Side-chain replacements in a minibinder against a DP-EP family protein

The surface that the binder covered on its target, a DP-EP family protein from Chromatiales, consisted mostly of β-strands and their adjoining loops. It included a strand edge open to backbone pairing, a short helical segment bearing a phenylalanine, and a loop in which acidic residues sat next to aliphatic ones.

Target sequence: MPFCDAASPIELRVTLDKNKQAQFSYAQSGTFCDGNVELTENTTITYQLVPHKKSPKGLRITGAGFTNAFDGHIEQVTVSSDGQSIQLENNIENSGVSKYQFIFASDENDLLLVSPDPQVVNKGDDPE

The binder was an 87-residue miniprotein with an N-terminal strand and four helices.

Starting sequence: SRVYRWNMSPEEAKRKLLKIVDEVGKKNGLTEDEVRLIKALGFALLFGEVYDGIEVSAEDFNNLPLKLQRVIREVIKKFLALFEVPQ

The two are predicted to dock like this:
């Protein structure tokens, strides 16, 4: 499954299977991608929740966790007021990998859902 | 919208997370084993790191008893509040 394109919003779908396990998928313009992005320039990466009948009721993003948030690669995280999108502002001054997971809430069962670890790969100031 | 900036060293952030877990665990009457599990979940979720050799997954988190789910949620909320940029 290919990397997602950093220049466009990444659609994030969260559904519960028959065993109440969260299933995550990413897509852009109807094409699946793996949620990962590769950067060659400073970019704000946007993930947007998309509606689905099998999604938890009242699903919203409440935040994110990071393996290396303190390295300065991700300068700022913004969660929209309705919890339906999250933006990561990325600085590519240093090459490296930032791994993160999205943290969700829903109206039912007071469950806290967690995404798999999508990642940003910074290539630095790489010319075309 | 909520805006977060990480303006603290990783070492200090980890110490604050551990302190938050101890405080919230005491408030909720958690056993030593439960506190260790919440610390491991917090490290996995917020730092992507293994704590005390305890490996956890997203599925482990979502299958916890409701009491422990509420505890980890409170811990995460308090931890993230350390980094929230005022309006």
């Amino acid at each position: 499954m290919p990397f997602c394109d950093a220049a466009s919003p990444i659609e994030l779908r969260v559904t519960l299977d028959k065993n109440k396990q969260a299933q995550f998928s990413y897509a852009q313009s109807g094409t699946f991608c793996d949620g990962n992005v590769e950067l060659t320039e400073n970019t704000t990466i946007t993930y947007q929740l998309v509606p689905h009948k099998k999604s938890p009721k009242g699903l919203r993003i409440t935040g994110a966790g990071f393996t290396n948030a303190f390295d300065g690669h991700i300068e700022q995280v913004t969660v929209s007021s309705d919890g339906q999108s999250i933006q990561l502002e990325n600085n590519i001054e240093n090459s490296g990998v930032s791994k993160y997971q999205f943290i969700f809430a829903s109206d039912e069962n007071d469950l806290l859902l967690v995404s798999p670890d999508p990642q940003v790969v910074n290539k630095g100031d790489d010319p075309e | 919208s909520r805006v977060y900036r990480w303006n603290m060293s990783p070492e200090e952030a980890k110490r604050k997370l551990l302190k938050i877990v101890d405080e919230v665990g005491k408030k909720n009457g958690l056993t030593e084993d439960e506190v260790r599990l919440i610390k491991a979940l917090g490290f996995a979720l917020l730092f992507g790191e293994v704590y005390d050799g305890i490996e956890v997954s997203a599925e482990d988190f979502n299958n916890l008893p409701l009491k422990l789910q509420r505890v980890i949620r409170e811990v995460i909320k308090k931890f993230l509040a350390l980094f929230e940029v005022p309006q």

Every structure and every effect on binding described here was computed rather than measured.

In the starting model, binder Arg2 and Tyr4 paired backbone to backbone with target Val79 and Val77. Binder Trp6, Pro10, Ala13, Phe47 and Phe83 gathered around target Phe70. Binder Leu45, Phe61 and Ile76 covered the patch formed by target Ile103, Leu112 and Val114, and binder Arg73 formed a salt bridge with target Asp110. At each step a script made replacements in the running best, and they were carried forward only if the variant ranked higher.

1. Swapped into the running best, A58S/F83E was predicted to impair binding. Binder Phe83, in helix 4, had rested against target Phe70, and glutamate kept no lasting contact. In helix 3, Ser58 grazed target Val114, where alanine had made no steady contact. Lost hydrophobic cover for Phe70 was a plausible cause, although the two replacements were not separated.

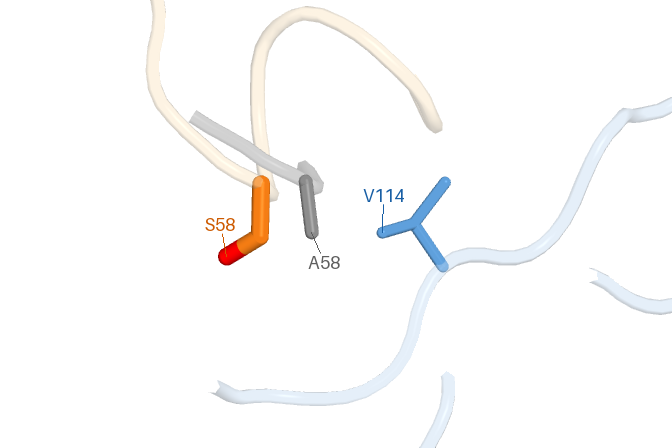
A58S beside target Val114, with the old side chain in gray, the new one in orange and the target in blue. Each close-up shows one of several predicted models, with close polar atoms joined by dashes; the text follows the consensus of the predictions, so the two can differ.

2. In terms of predicted binding, R5D/F61W made the binder far inferior to the running best. Binder Arg5, just past the strand, had hydrogen-bonded to target Gln76, and Phe61 in helix 3 had lain against target Leu112 and Val114. The variant could not be placed reliably on the target, so there were no new contacts to interpret.

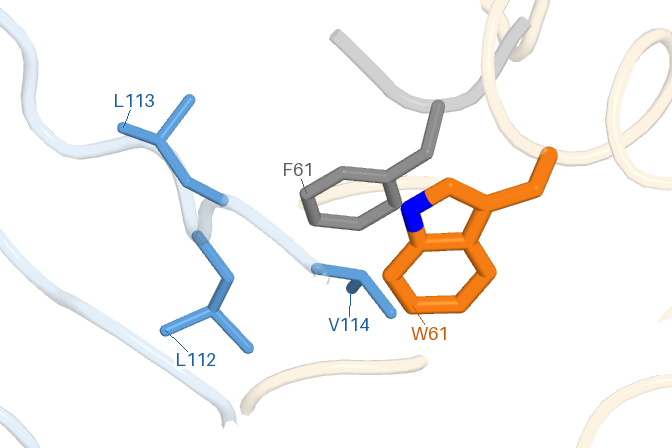
F61W with target Leu112, Leu113 and Val114.

3. The L45N variant was predicted to bind the target worse. Leu45, in binder helix 2, had packed against target Val114, whereas Asn45 made a backbone hydrogen bond with target Thr67. That bond apparently did not make up for taking a nonpolar side chain off a nonpolar patch.

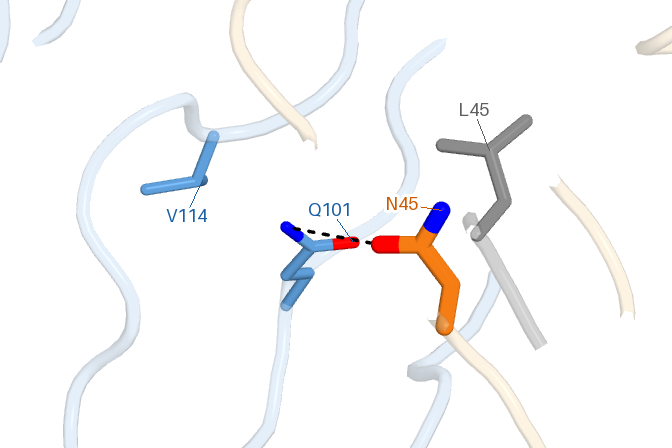
L45N with target Gln101 and Val114.

4. R2K/Q69F was worth a look, because it impaired modelled binding. Binder Lys2 preserved the backbone pairing with target Val79. In helix 4, Gln69 had brushed target Asn109, Asp110 and Leu111, while phenylalanine settled against Asn109. An aromatic ring may have suited that polar spot poorly, but the lysine could also have contributed.

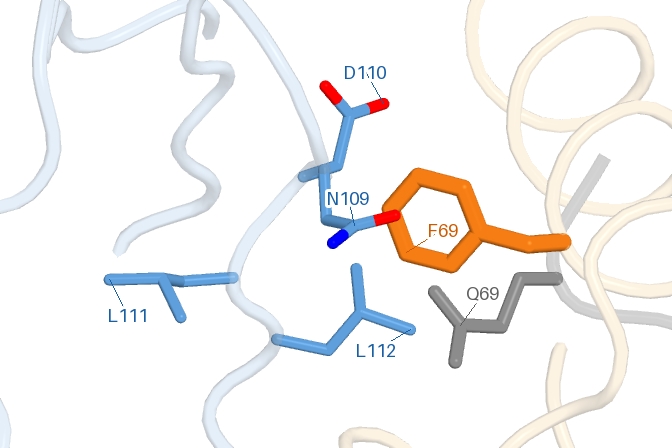
Q69F with target Asn109, Asp110, Leu111 and Leu112.

5. Summed up in a word, the prediction for P10K/Q69A was better. Lys10, in binder helix 1, lay against target Phe70 as proline had, and Ala69 kept only a light touch on target Asp110. Elsewhere, binder Asn62 gained a hydrogen bond to the backbone of target Val114. Neither replacement could be credited alone, and both were carried forward.

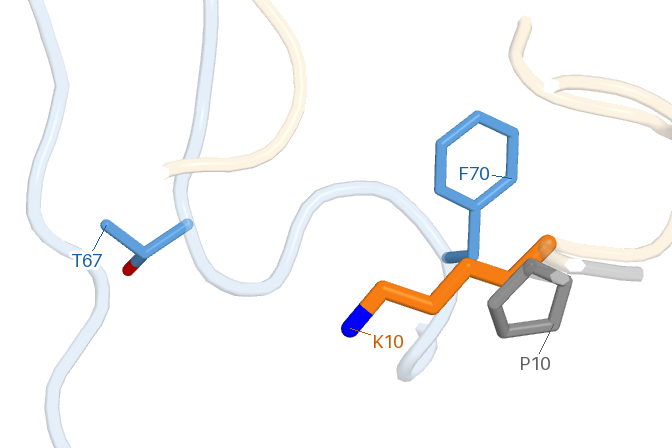
P10K with target Thr67 and Phe70.

6. With S1L/M8L in place, computed binding was weaker than for the running best. The binder's first residue traded contact with target Ser80 for packing against Thr78 and a backbone hydrogen bond to Ser81. Binder loop residue 8 only skimmed target Phe70 in either form, and binder Arg70 gained a salt bridge with target Asp110. These contacts did not explain the decline.

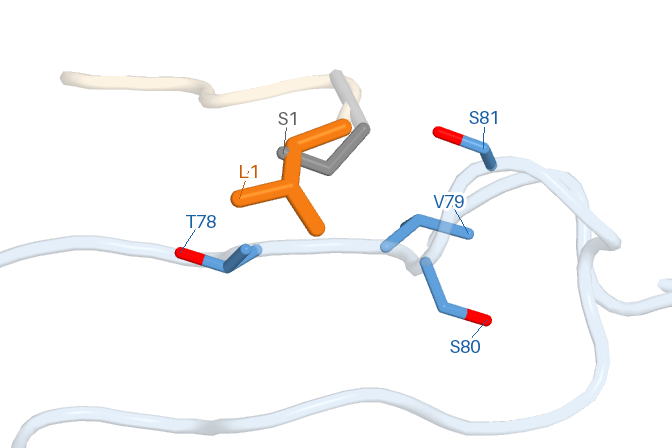
S1L with target Thr78, Val79, Ser80 and Ser81.

7. Introduced into the running best, R70S/R73W impaired predicted binding. Arg73, in binder helix 4, had paired with target Asp110 despite sitting near the like charge of target Arg60. Tryptophan instead lay against target Thr62, Ile103 and Leu112. Binder residue 70 had no steady contact before or after, and binder Asn63 lost its hydrogen bond to target Gln21. The new packing may have been worth less than the polar interactions lost.

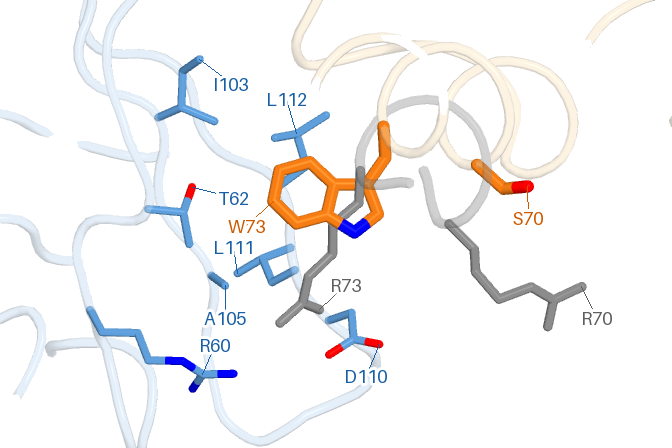
R73W and R70S with target Arg60, Thr62, Ile103, Asp110 and Leu112.

8. In terms of expected binding, F47L made the binder superior to the running best. Both side chains packed against target Phe70 from helix 2, and binder Arg73 gained a salt bridge with target Asp107. Leucine stayed hydrophobic while being smaller and more flexible, so it may have fitted more easily among the binder residues around Phe70. It was carried forward.

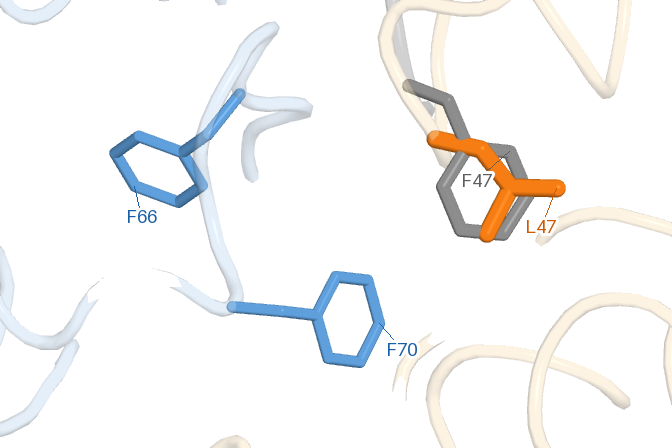
F47L with target Phe66 and Phe70.

9. The A58L/A69R variant bound worse in the predictions. Binder Ala58 by then sat against target Val114 and Pro116, whereas leucine only grazed Val114. Arg69 found no steady partner, where alanine had brushed target Leu112. Despite some gains elsewhere, binder Asn62 and Ile72 came away from target Leu113 and Leu112, and the bridge to target Asp107 was lost. Extra bulk may have shifted the binder on this loop.

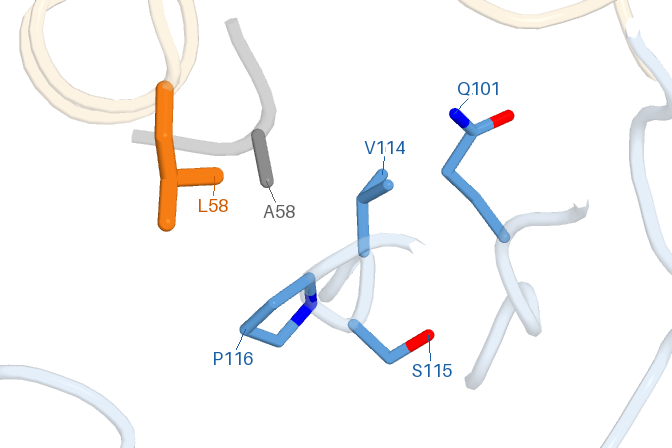
A58L with target Gln101, Val114, Ser115 and Pro116.

10. Y4W/R73W merited a look, because it weakened predicted binding. Binder Trp4 kept its strand pairing with target Val77 and extended its packing to Val79. Trp73 covered target Thr62, Ile103, Ala105 and Leu112 but gave up the salt bridges to Asp107 and Asp110. Together with step 7, this suggested that the acidic loop preferred arginine, though R73W was never tested alone.

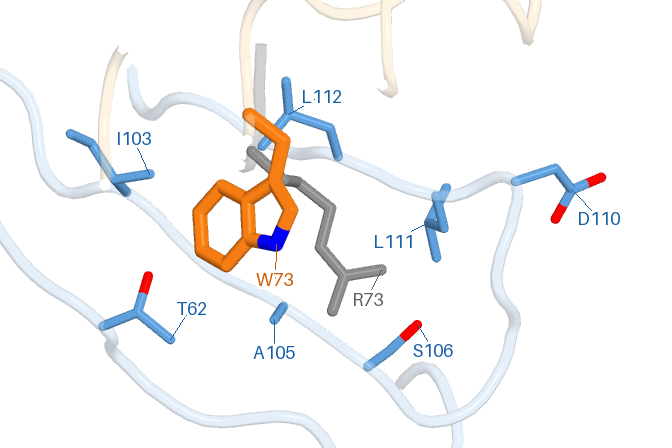
R73W with target Thr62, Ile103, Ala105, Asp110 and Leu112.

11. In a word, the computed verdict on R2N/N63Q was worse. Binder Asn2 retained the backbone bond to target Val79. In helix 3, Asn63 had hydrogen-bonded to target Gln21, which Gln63 scarcely touched. The extra methylene may have put the amide out of position, although an effect of losing Arg2 could not be excluded.

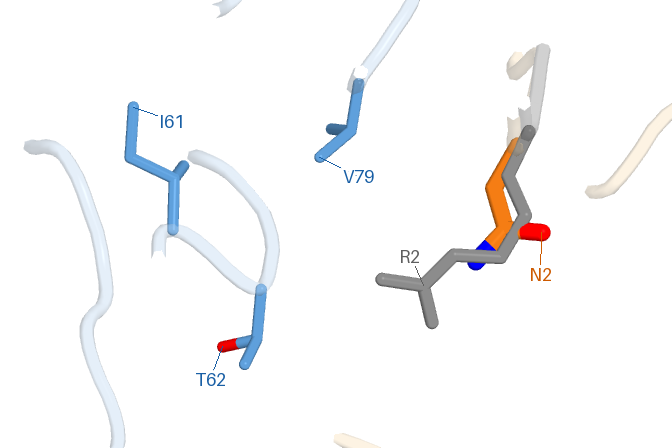
R2N with target Ile61, Thr62 and Val79.

12. With L64F in place, modelled binding was weaker than for the running best. Leu64, in the binder loop after helix 3, had lightly touched target Leu112, and phenylalanine made no lasting contact. Binder Asn62 also lost its packing against target Leu113, and Arg73 its bridge to target Asp107. The ring perhaps acted indirectly, by disturbing the neighbouring helices.

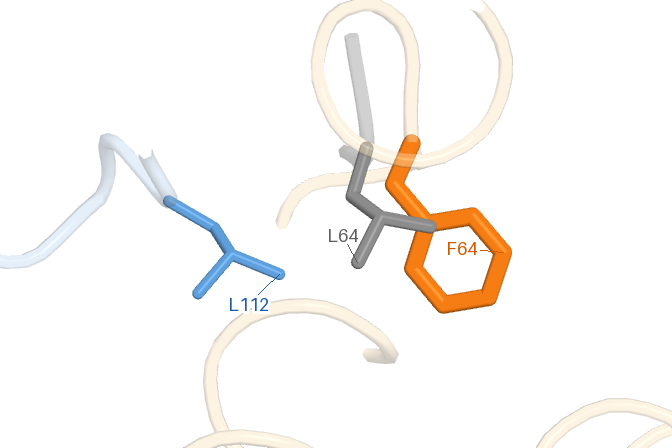
L64F with target Leu112.

13. Swapped into the running best, L47R was predicted to impair binding severely. Leucine's packing against target Phe70 gave way to glancing contacts with target Phe66, Thr67 and Phe70. Binder Leu45 also left target Val114, and the bridge to target Asp107 disappeared. A charged group was probably costly in such hydrophobic surroundings.

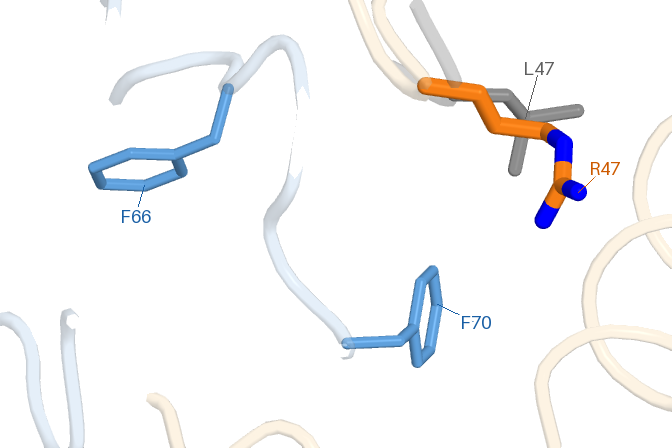
L47R with target Phe66 and Phe70.

14. In terms of computed binding, M8Y/L47Q made the binder far inferior to the running best. Binder Tyr8, like methionine, hardly met target Phe70. Gln47 lost leucine's packing against that ring, much as arginine had. Binder Arg73 gained a bond to the backbone of target Asn109 but let go of Asp107 and Leu112. The resemblance to step 13 pointed to polarity at position 47, without clearing M8Y.

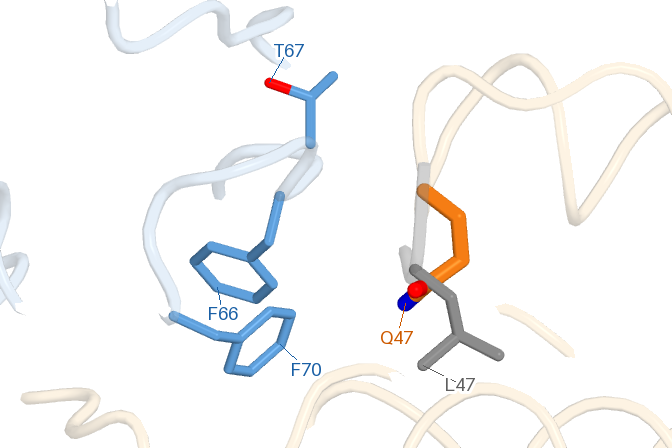
L47Q with target Phe66, Thr67 and Phe70.

15. The A44Y/F61I variant was predicted to bind the target better. Ala44, in binder helix 2, had made no steady contact, whereas tyrosine reached target Gln101, packing against it and forming a hydrogen bond. Ile61 engaged target Leu112 and Val114, where phenylalanine in the running best had engaged only Val114. Binder Arg73 exchanged its bridge to target Asp107 for hydrogen bonds to the backbone of target Asn109, Asp110 and Leu111. Either replacement could have driven the gain, and both were carried forward.

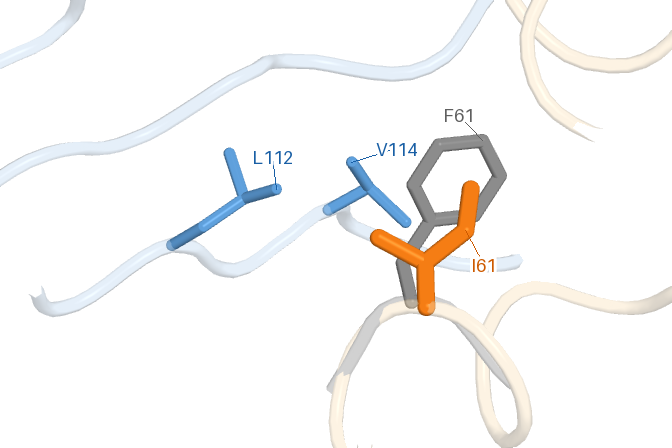
F61I with target Leu112 and Val114.

16. V3D was worth a look, because it left predicted binding about the same. Asp3, on the binder strand, kept valine's contact with target Gln76 and added a hydrogen bond to target Thr78. These polar neighbours seemed to accept either side chain, and Val3 stayed in the running best.

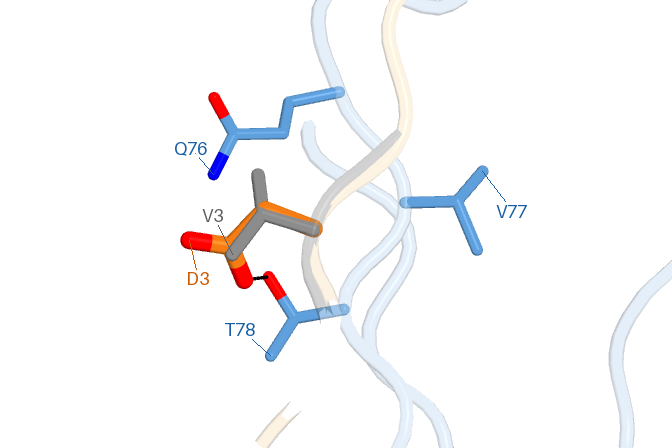
V3D with target Gln76, Val77 and Thr78.

17. Put briefly, the prediction for L47F/R73Q was far worse. Binder Phe47 still met target Phe70, but it undid the favourable replacement of step 8. Gln73 kept contact with target Leu112 and the bond to the backbone of Asp110, while losing the bonds to Asn109 and Leu111. The shorter, neutral side chain probably held this loop less well, and both replacements may have contributed.

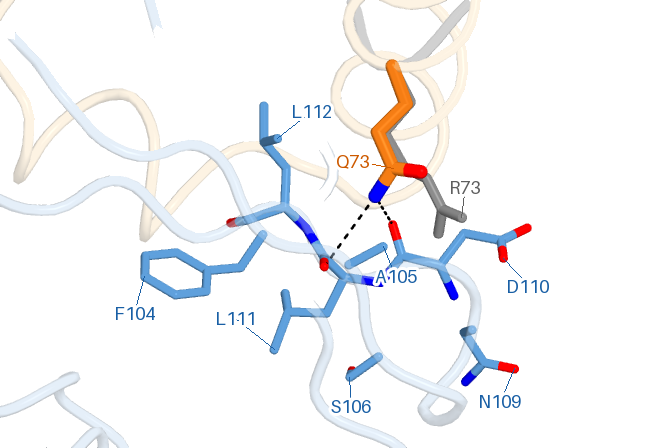
R73Q with target Asn109, Asp110, Leu111 and Leu112.

18. With A58L in place, expected binding was far weaker than for the running best. Leucine touched target Val114 as well as Pro116, which alanine had already reached. However, binder Leu45 lost target Gln101 and Ile103, and binder Ile61 lost target Val114. Tested alone this time, the larger side chain appeared to prop its neighbours off the surface.

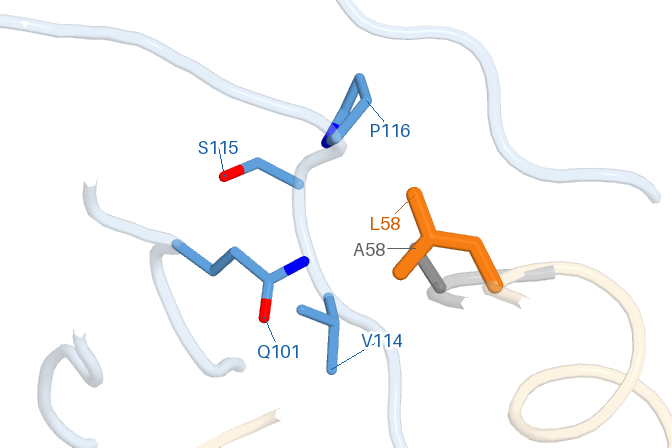
A58L with target Gln101, Val114, Ser115 and Pro116.

19. Introduced into the running best, N62M/N63Q sharply impaired modelled binding. In binder helix 3, Met62 still lay against target Leu113 but lacked asparagine's hydrogen bond to the backbone of target Val114, and Gln63 lost target Gln21. Binder Leu46 gained a backbone bond with target Phe66, while helix 4 shed contacts with target Asp110, Leu111 and Leu112. The short amides may have helped to hold the binder in register.

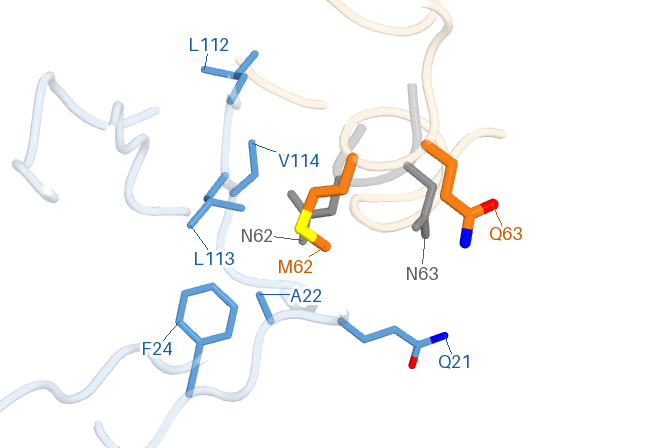
N62M and N63Q with target Gln21, Leu113 and Val114.

The best design overall was the variant from step 15. It carried P10K/A44Y/F47L/F61I/Q69A, was predicted to bind far better than the start, and had a confidently modelled interface.

Final sequence: SRVYRWNMSKEEAKRKLLKIVDEVGKKNGLTEDEVRLIKALGFYLLLGEVYDGIEVSAEDINNLPLKLARVIREVIKKFLALFEVPQ

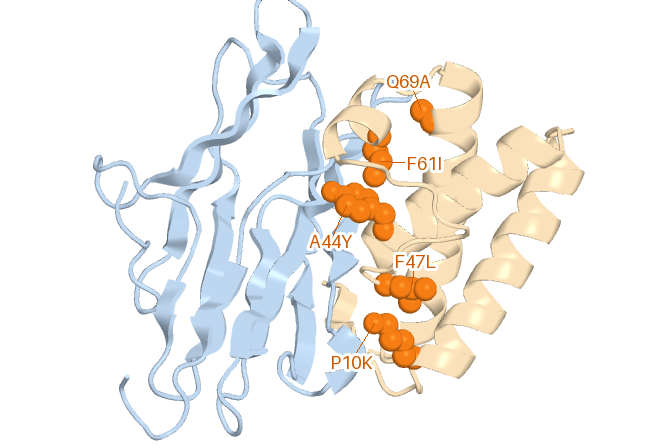
The final complex, with the target in pale blue, the binder in pale orange and the side chains that differ from the start as orange spheres.

The predictions favoured a binder that paired with the target's strand edge and enclosed target Phe70. Pairing ran through the backbone of binder positions 2 and 4, while position 3 accepted valine or aspartate. Binder Trp6, Lys10, Ala13, Leu47 and Phe83 formed the enclosure. The evidence was clearest at position 47, where leucine outranked phenylalanine and variants with arginine or glutamine fell far behind.

Along the stretch from target Gln101 to Pro116, the predictions favoured a hydrophobic leucine at binder position 45 and a small alanine at 58. Binder Tyr44 and Ile61 were supported as a pair, as were Lys10 and Ala69. The preferred polar contacts, inferred only from paired replacements, were binder Arg73 against the loop around target Asp110, and binder Asn62 and Asn63 reaching the target's Val114 backbone and Gln21.

The predictions argued against polar side chains at binder positions 45 and 47, against added bulk at 58 and 64 and, less certainly, against giving up Arg73 or Phe83. Extra packing by one side chain was a poor guide to predicted binding when it came at the expense of the contacts around it.